# Side-chain swaps in a minibinder against a fungal oxidoreductase

The binder covers a strand of its target, an oxidoreductase from Eurotiomycetidae, and largely hydrophobic patches on the neighbouring helices. This 65-residue minibinder pairs its first strand with the target's strand and rests its helix alongside.

Target sequence: MADSPVWFITGASSGFGTALAEAALKAGNRVIATARNVEKARRELPQIEALGGEWLQLDVTASDVGEKVQRVVQEYGKIDVAINNAGYSLIGAMEDMRYFC

Starting binder: MVKRNFVYVEPLKPDDDGKFWNLRIFIFRKGKEPIELPARVSKKAKKEPQELADLIEEIIKELNQ

Predicted structure:
Amino acid sequence: MADSPVWFITGASSGFGTALAEAALKAGNRVIATARNVEKARRELPQIEALGGEWLQLDVTASDVGEKVQRVVQEYGKIDVAINNAGYSLIGAMEDMRYFC
Amino acid sequence: MVKRNFVYVEPLKPDDDGKFWNLRIFIFRKGKEPIELPARVSKKAKKEPQELADLIEEIIKELNQ
Repeated sequence: MADSPVWFITGASSGFGTALAEAALKAGNRVIATARNVEKARRELPQIEALGGEWLQLDVTASDVGEKVQRVVQEYGKIDVAINNAGYSLIGAMEDMRYFC
Repeated sequence: MVKRNFVYVEPLKPDDDGKFWNLRIFIFRKGKEPIELPARVSKKAKKEPQELADLIEEIIKELNQ
């Protein structure tokens, strides 16, 4: 089995981000979906976990974004696709992925 | 060989004429400068996220051979 691509999608509890997460999951990818409020996202969007997605609490403006990205890479081994749907720049944290993957 | 390729997608502000999501797609390849591809995805119908997912799948397949 080839390792399935790992997608990291910020702002996944909003319409477009949710639909993108669903499409990626249905295509057989692993998806880490982020939201500022995971408990609300789980309650409102149960289909994400039902399709095999995983929620991660993330505020893209917080100082711990790089740490959380690193933990995802440590747990999943890689991130193949990063979608910045939350609308705040993540490029600095994503550039650090080159050193962790 | 260790592969460190990944795709980063950053949507631009939705300030076009209301017909498309304008996106910046960055393709990071180990040891090479990133490639930036501008892309437009239709805002029509709910299949727009599927169109983006399909494009990214194609890019990933090309990167990983």

All structures and outcomes here are predictions from a structural model, plausible but untested by experiment. Each candidate is made from the template, the best design so far, and its swaps carry forward only if it becomes the new template.

## F6M, E10N, I60L

On the binder's first strand, Phe6 touches target Asp80 and Met94, and Glu10 grazes target Asn84. Helix residue Ile60 meets target Asp80 and Val81. What does swapping all three do?

Result: Predicted binding is about the same. Asn10 hydrogen-bonds to target Asn84, while Met6 trades target Met94 for Met97 and Leu60 trades target Asp80 for Pro5. These changes may balance out.

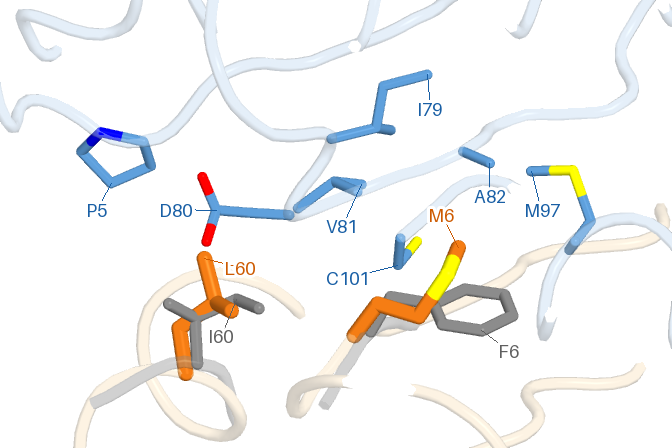
F6M and I60L near target Pro5, Asp80 and Met97, with old side chains gray, new ones orange and target residues blue. The close-ups each come from a single predicted structure, whose polar contacts are dashed; a bond that most other predictions lack is treated as absent in the text.

## E10Q

Does removing the charge from binder Glu10, which only brushes target Asn84, matter?

Result: The modelled interface is essentially unchanged. Gln10 is just as peripheral, so this charge seems unimportant.

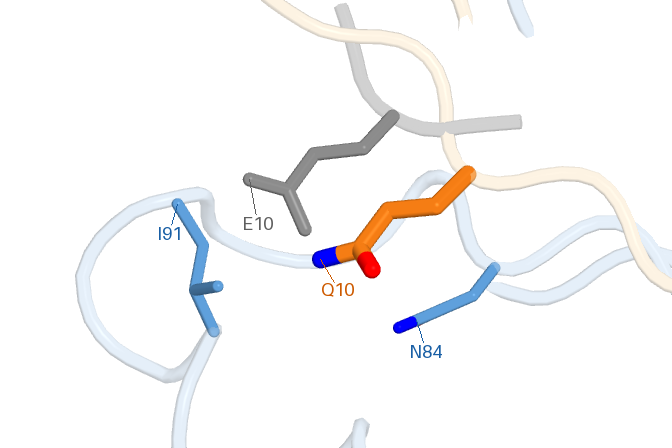
E10Q beside target Asn84 and Ile91.

## R4Y, Y8E, E57M

Binder loop residue Arg4 touches target Cys101. Strand residue Tyr8 hydrogen-bonds to target Asn84 amid Ala82, Leu90, Ile91 and Met94, and helix residue Glu57 hydrogen-bonds to target Asn29. How does this candidate fare?

Result: It is predicted to bind about as well. Glu8 keeps only target Ile91, but Tyr4 reaches target Arg98 and hydrogen-bonds to the Met94 backbone, while Met57 touches target Ala27 and Asn29. Gains may offset losses.

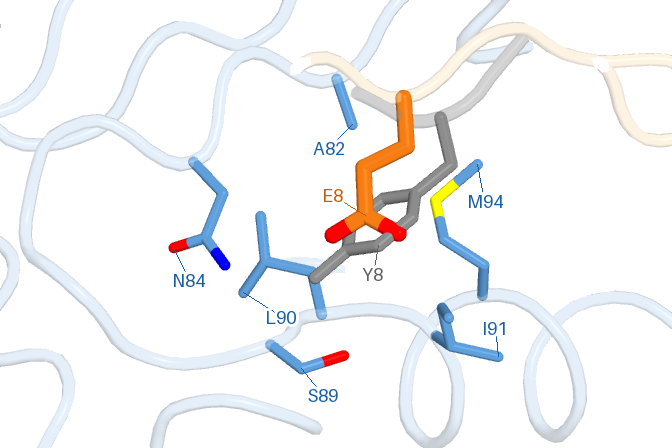
Y8E among target Asn84, Leu90 and Ile91.

## M1Q, R4Y, A53V

Binder Met1 has no steady contact, Arg4 touches target Cys101, and helix residue Ala53 scarcely reaches target Trp7, Leu20 and Ala23. What follows from these swaps?

Result: The candidate is predicted to bind better and becomes the template. Val53 nestles against target Trp7, Ala23 and Ala24, Tyr4 meets target Met97 and Arg98, and Gln1 stays free. Valine plausibly fills a hydrophobic gap, though no candidate isolates its contribution.

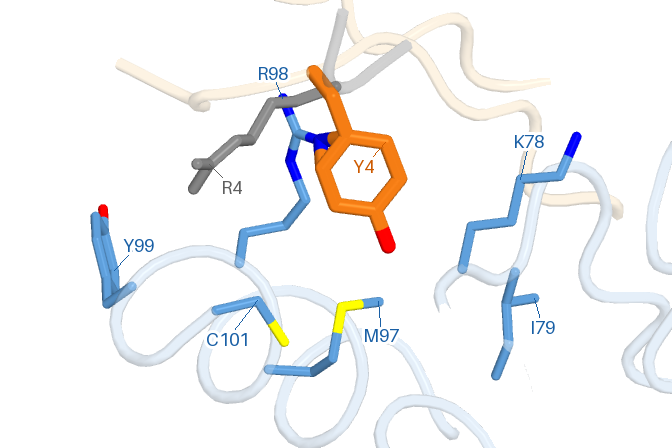
R4Y near target Met97, Arg98 and Cys101.

## F6E, L52E, V53M

Binder Phe6 lies on target Asp80 and Met94, helix residue Leu52 on target Phe16 and Leu20, and Val53 on target Trp7, Ala23 and Ala24. What do two glutamates and a methionine do here?

Result: By the model, this candidate is far less likely to bind, and no reliable bound arrangement emerges. Charge on hydrophobic surfaces, repulsion from target Asp80 and crowding by Met53 could each contribute.

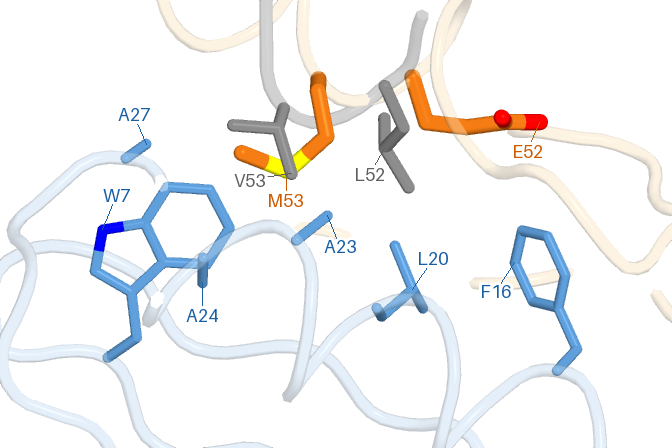
V53M and L52E near target Trp7, Phe16 and Leu20.

## E57K

Binder Glu57 hydrogen-bonds to target Asn29. What happens when its charge is reversed?

Result: Expected binding hardly changes. Lys57 makes no lasting contact, suggesting that the hydrogen bond is dispensable.

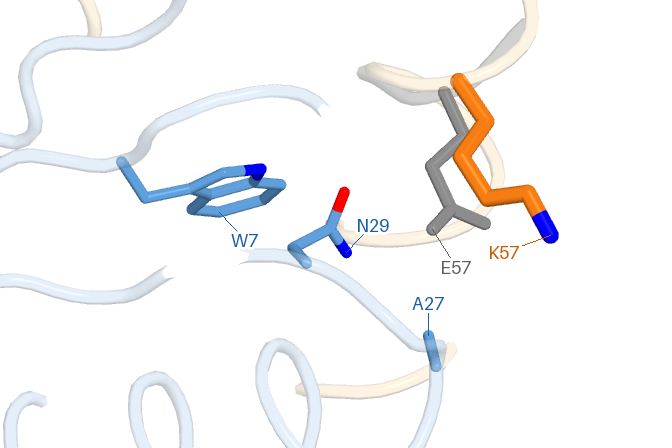
E57K near target Ala27 and Asn29.

## E48Q, I56V, E57S

Along the binder's helix, Glu48 has no steady partner, Ile56 touches target Trp7 and Val81, and Glu57 bonds to target Asn29. How does the interface respond?

Result: The modelled interaction holds level. Gln48 reaches target Phe16, Ser57 grazes target Trp7, and Val56 keeps both partners, so a smaller hydrophobic residue apparently suffices there.

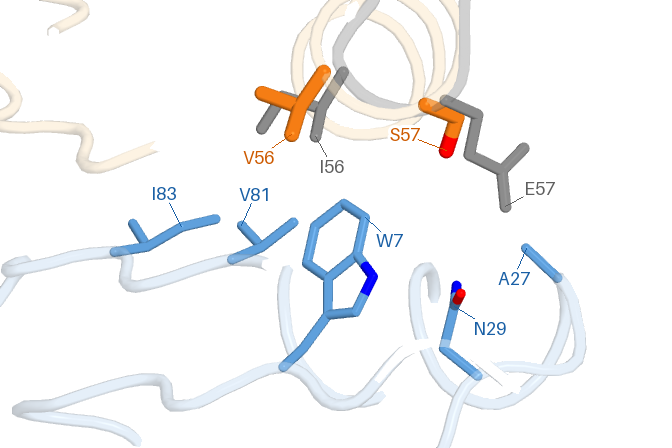
I56V and E57S near target Trp7, Asn29 and Val81.

## N5W, Y8D, E57M

Binder loop residue Asn5 lacks a steady contact. Tyr8 hydrogen-bonds to target Asn84 and the Leu90 backbone and touches Ile91, while Glu57 bonds to target Asn29. What do these swaps bring?

Result: The modelled interface deteriorates. Trp5 meets target Gly92, Asp8 only skims target Tyr88, and Met57 touches target Asn29. The binder shifts, and its Val7 loses a backbone hydrogen bond to target Asp80. Since Y8E and E57M are tolerated alongside R4Y, the shorter aspartate or the bulky tryptophan may disturb strand pairing.

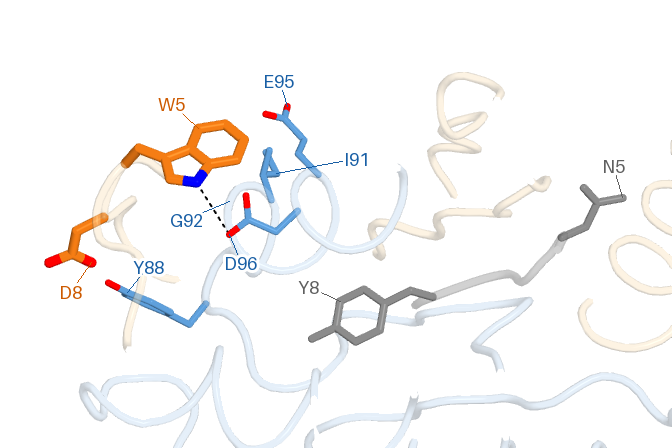
Y8D and N5W near target Tyr88 and Gly92, with the old binder laid onto the new pose.

## K3Q, F6V, E48K

Binder loop residue Lys3 brushes target Arg98, Phe6 rests on target Asp80 and Met94, and Glu48 has no steady partner. What is the combined effect?

Result: This candidate is expected to be a weaker binder. Val6 touches only target Met97, Gln3 grazes target Ile79, and Lys48 stays free. The binder moves, pulling Tyr4 off target Met97 and Ile60 off target Val81. Valine may be too short for position 6, though the charge changes could also matter.

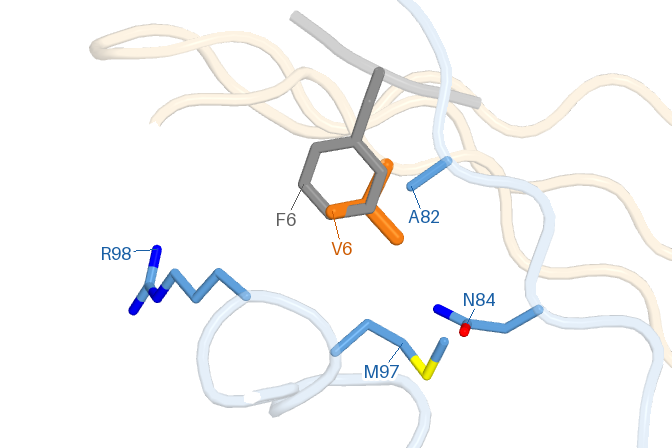
F6V near target Ala82 and Met97, with the old binder superimposed on the new pose.

## V2D

Binder loop residue Val2 leans on target Arg98. How does an aspartate compare?

Result: The candidate is about equally likely to bind, by the model. Asp2 hardly reaches the arginine and forms no salt bridge, perhaps because the chain end is mobile.

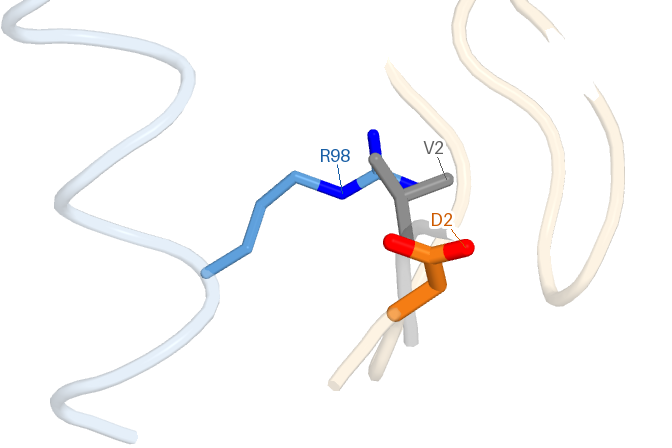
V2D beside target Arg98.

## F6L, F28M, I56L

Binder Phe6 touches target Asp80 and Met94, second-strand Phe28 touches target Glu95, and Ile56 touches target Trp7 and Val81. What do other hydrophobic side chains do?

Result: Predicted binding stays similar. Leu6 keeps its partners and adds target Ile79 and Val81, Met28 adds target Ile91 and Met94, and Leu56 trades target Val81 for Ile83. Binder Leu52 loses target Phe16. These positions seem to accept several hydrophobic shapes.

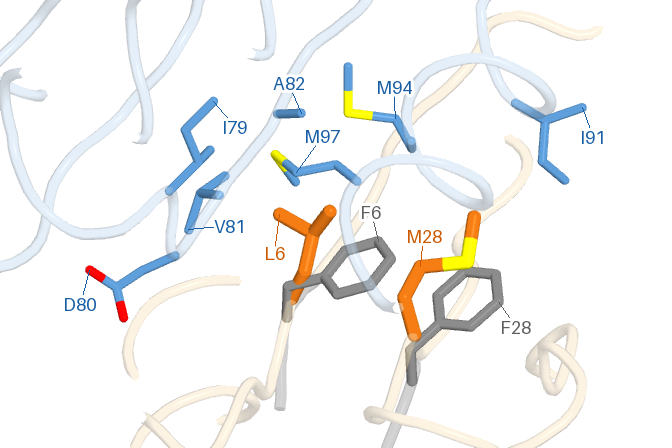
F6L and F28M near target Asp80, Ile91 and Met94.

## Y4K, Y8F, P11A

Binder Tyr4 meets target Met97 and Arg98, Tyr8 hydrogen-bonds to target Asn84 and Leu90, and first-strand Pro11 brushes that same asparagine. Where does this candidate land?

Result: It is expected to bind much like the template. Lys4 forms a salt bridge with target Asp80 but approaches the like-charged Lys78. Phe8 exchanges hydrogen bonds for wider packing, including target Ala93 and Met94, and Ala11 gains a backbone hydrogen bond to target Asn84. The trades may cancel.

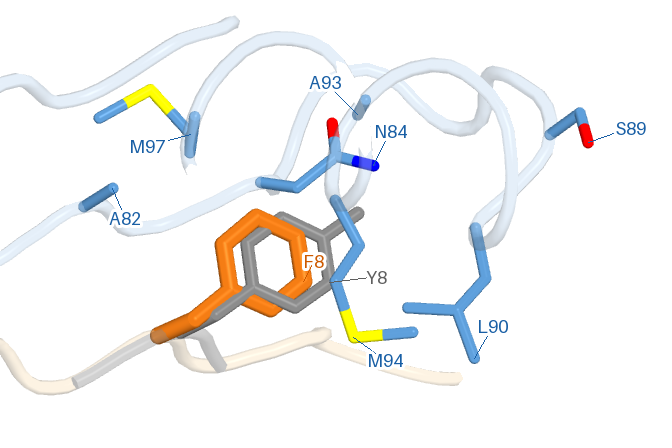
Y8F among target Asn84, Leu90, Ala93 and Met94.

## P49F

Pro49, early in the binder's helix, sits on target Phe16, Ala19 and Leu20. What does an aromatic ring do here?

Result: The modelled interaction gets stronger, making this candidate the template. Phe49 keeps the same partners, and binder Leu23 and Val41 now also touch target Phe16. A fuller hydrophobic cluster probably outweighs the new proximity of binder Lys46 to target Lys26.

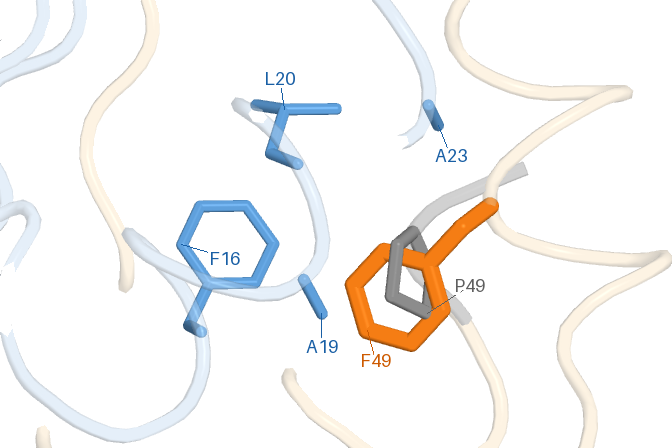
P49F against target Phe16, Ala19 and Leu20.

## V53F

One helical turn along, binder Val53 contacts target Trp7, Ala23 and Ala24. What does the same ring do there?

Result: This candidate is predicted to bind far worse. Phe53 adds target Ala27, but binder Tyr4, Phe28 and Val41 lose target Arg98, Ile91 and Phe16, respectively. The ring is probably too large and disturbs the fit elsewhere.

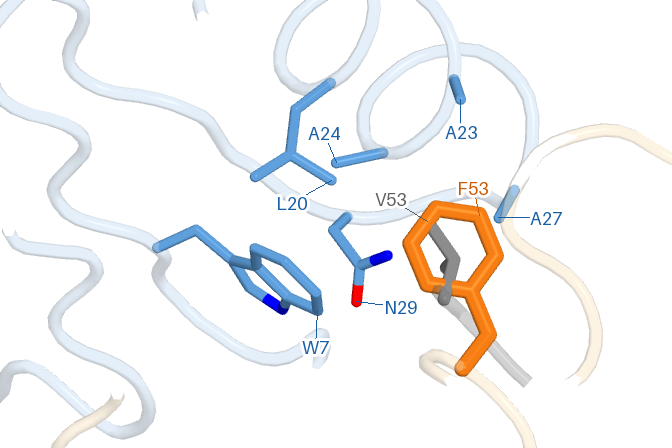
V53F among target Trp7, Ala23, Ala24 and Ala27.

## D16E, W21Y, I60L

Binder loop residue Asp16 has no steady contact, second-strand Trp21 touches target Phe16, and Ile60 meets target Asp80 and Val81. What comes of these conservative swaps?

Result: The modelled interface improves, and the candidate becomes the template. Tyr21 still touches target Phe16 and also hydrogen-bonds to its backbone. Leu60 adds target Pro5, while Glu16 stays free. I60L brings no net gain in the first candidate, which hints at Tyr21 without isolating it.

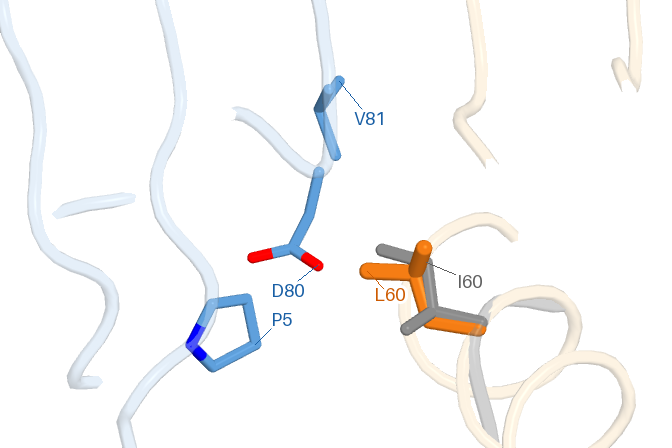
I60L near target Pro5, Asp80 and Val81.

## Y8E, P14V, F20S

Binder Tyr8 bonds to target Asn84 and touches Leu90 and Ile91. Loop residue Pro14 and second-strand Phe20 have no steady target partners. What changes when all three are replaced?

Result: Predicted binding barely moves, and the template stays. Glu8 loses the hydrogen bond but lies against target Ala82 and Ile91, so its carbon chain may partly stand in for the ring.

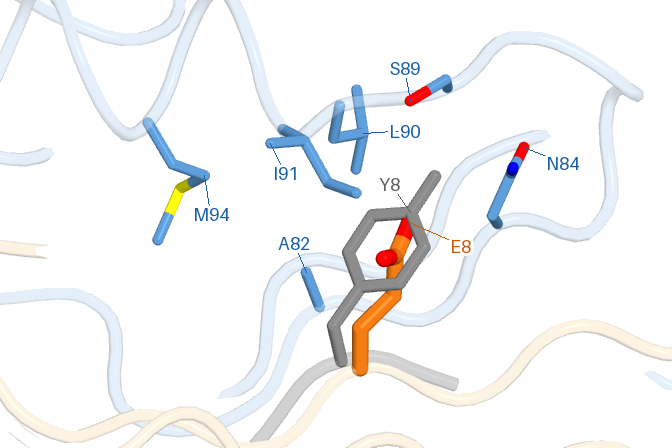
Y8E near target Ala82, Asn84 and Ile91.

## What this target wants from a binder

The best design carries M1Q, R4Y, D16E, W21Y, P49F, A53V and I60L, and is predicted to bind far better than the starting binder.

Final binder: QVKYNFVYVEPLKPDEDGKFYNLRIFIFRKGKEPIELPARVSKKAKKEFQELVDLIEEILKELNQ

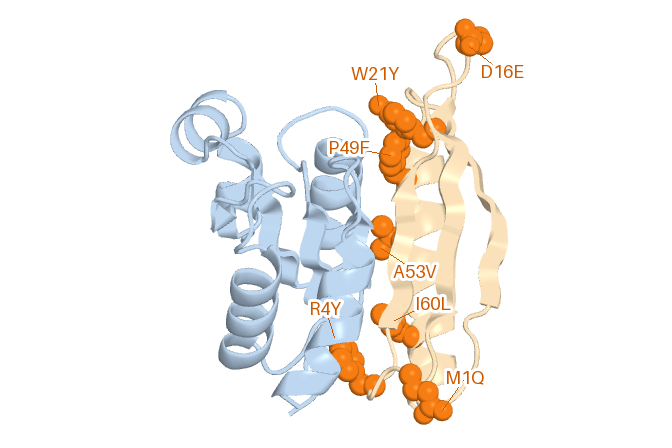
The final complex, with the target pale blue, the binder pale orange and side chains that differ from the start as orange spheres.

The predictions favor intact strand pairing, with binder Val7 and Val9 making backbone hydrogen bonds to target Asp80, Ala82 and Asn84. They also favor a hydrophobic cluster around target Phe16, built from binder Tyr21, Leu23, Val41, Leu52 and a large ring at position 49. Binder position 53, facing target Trp7, appears to need a compact hydrophobic residue such as valine. Aliphatic side chains suit positions 56 and 60, and phenylalanine, leucine or methionine suits position 6.

Binder positions 10 and 57 are permissive in the model, and position 8 accepts tyrosine, phenylalanine or glutamate in the combinations tried. The predictions argue most clearly against a bulky ring at 53. Acids at 6 and 52, valine at 6, aspartate at 8 and tryptophan at 5 are also suspect, although each appears only alongside other swaps.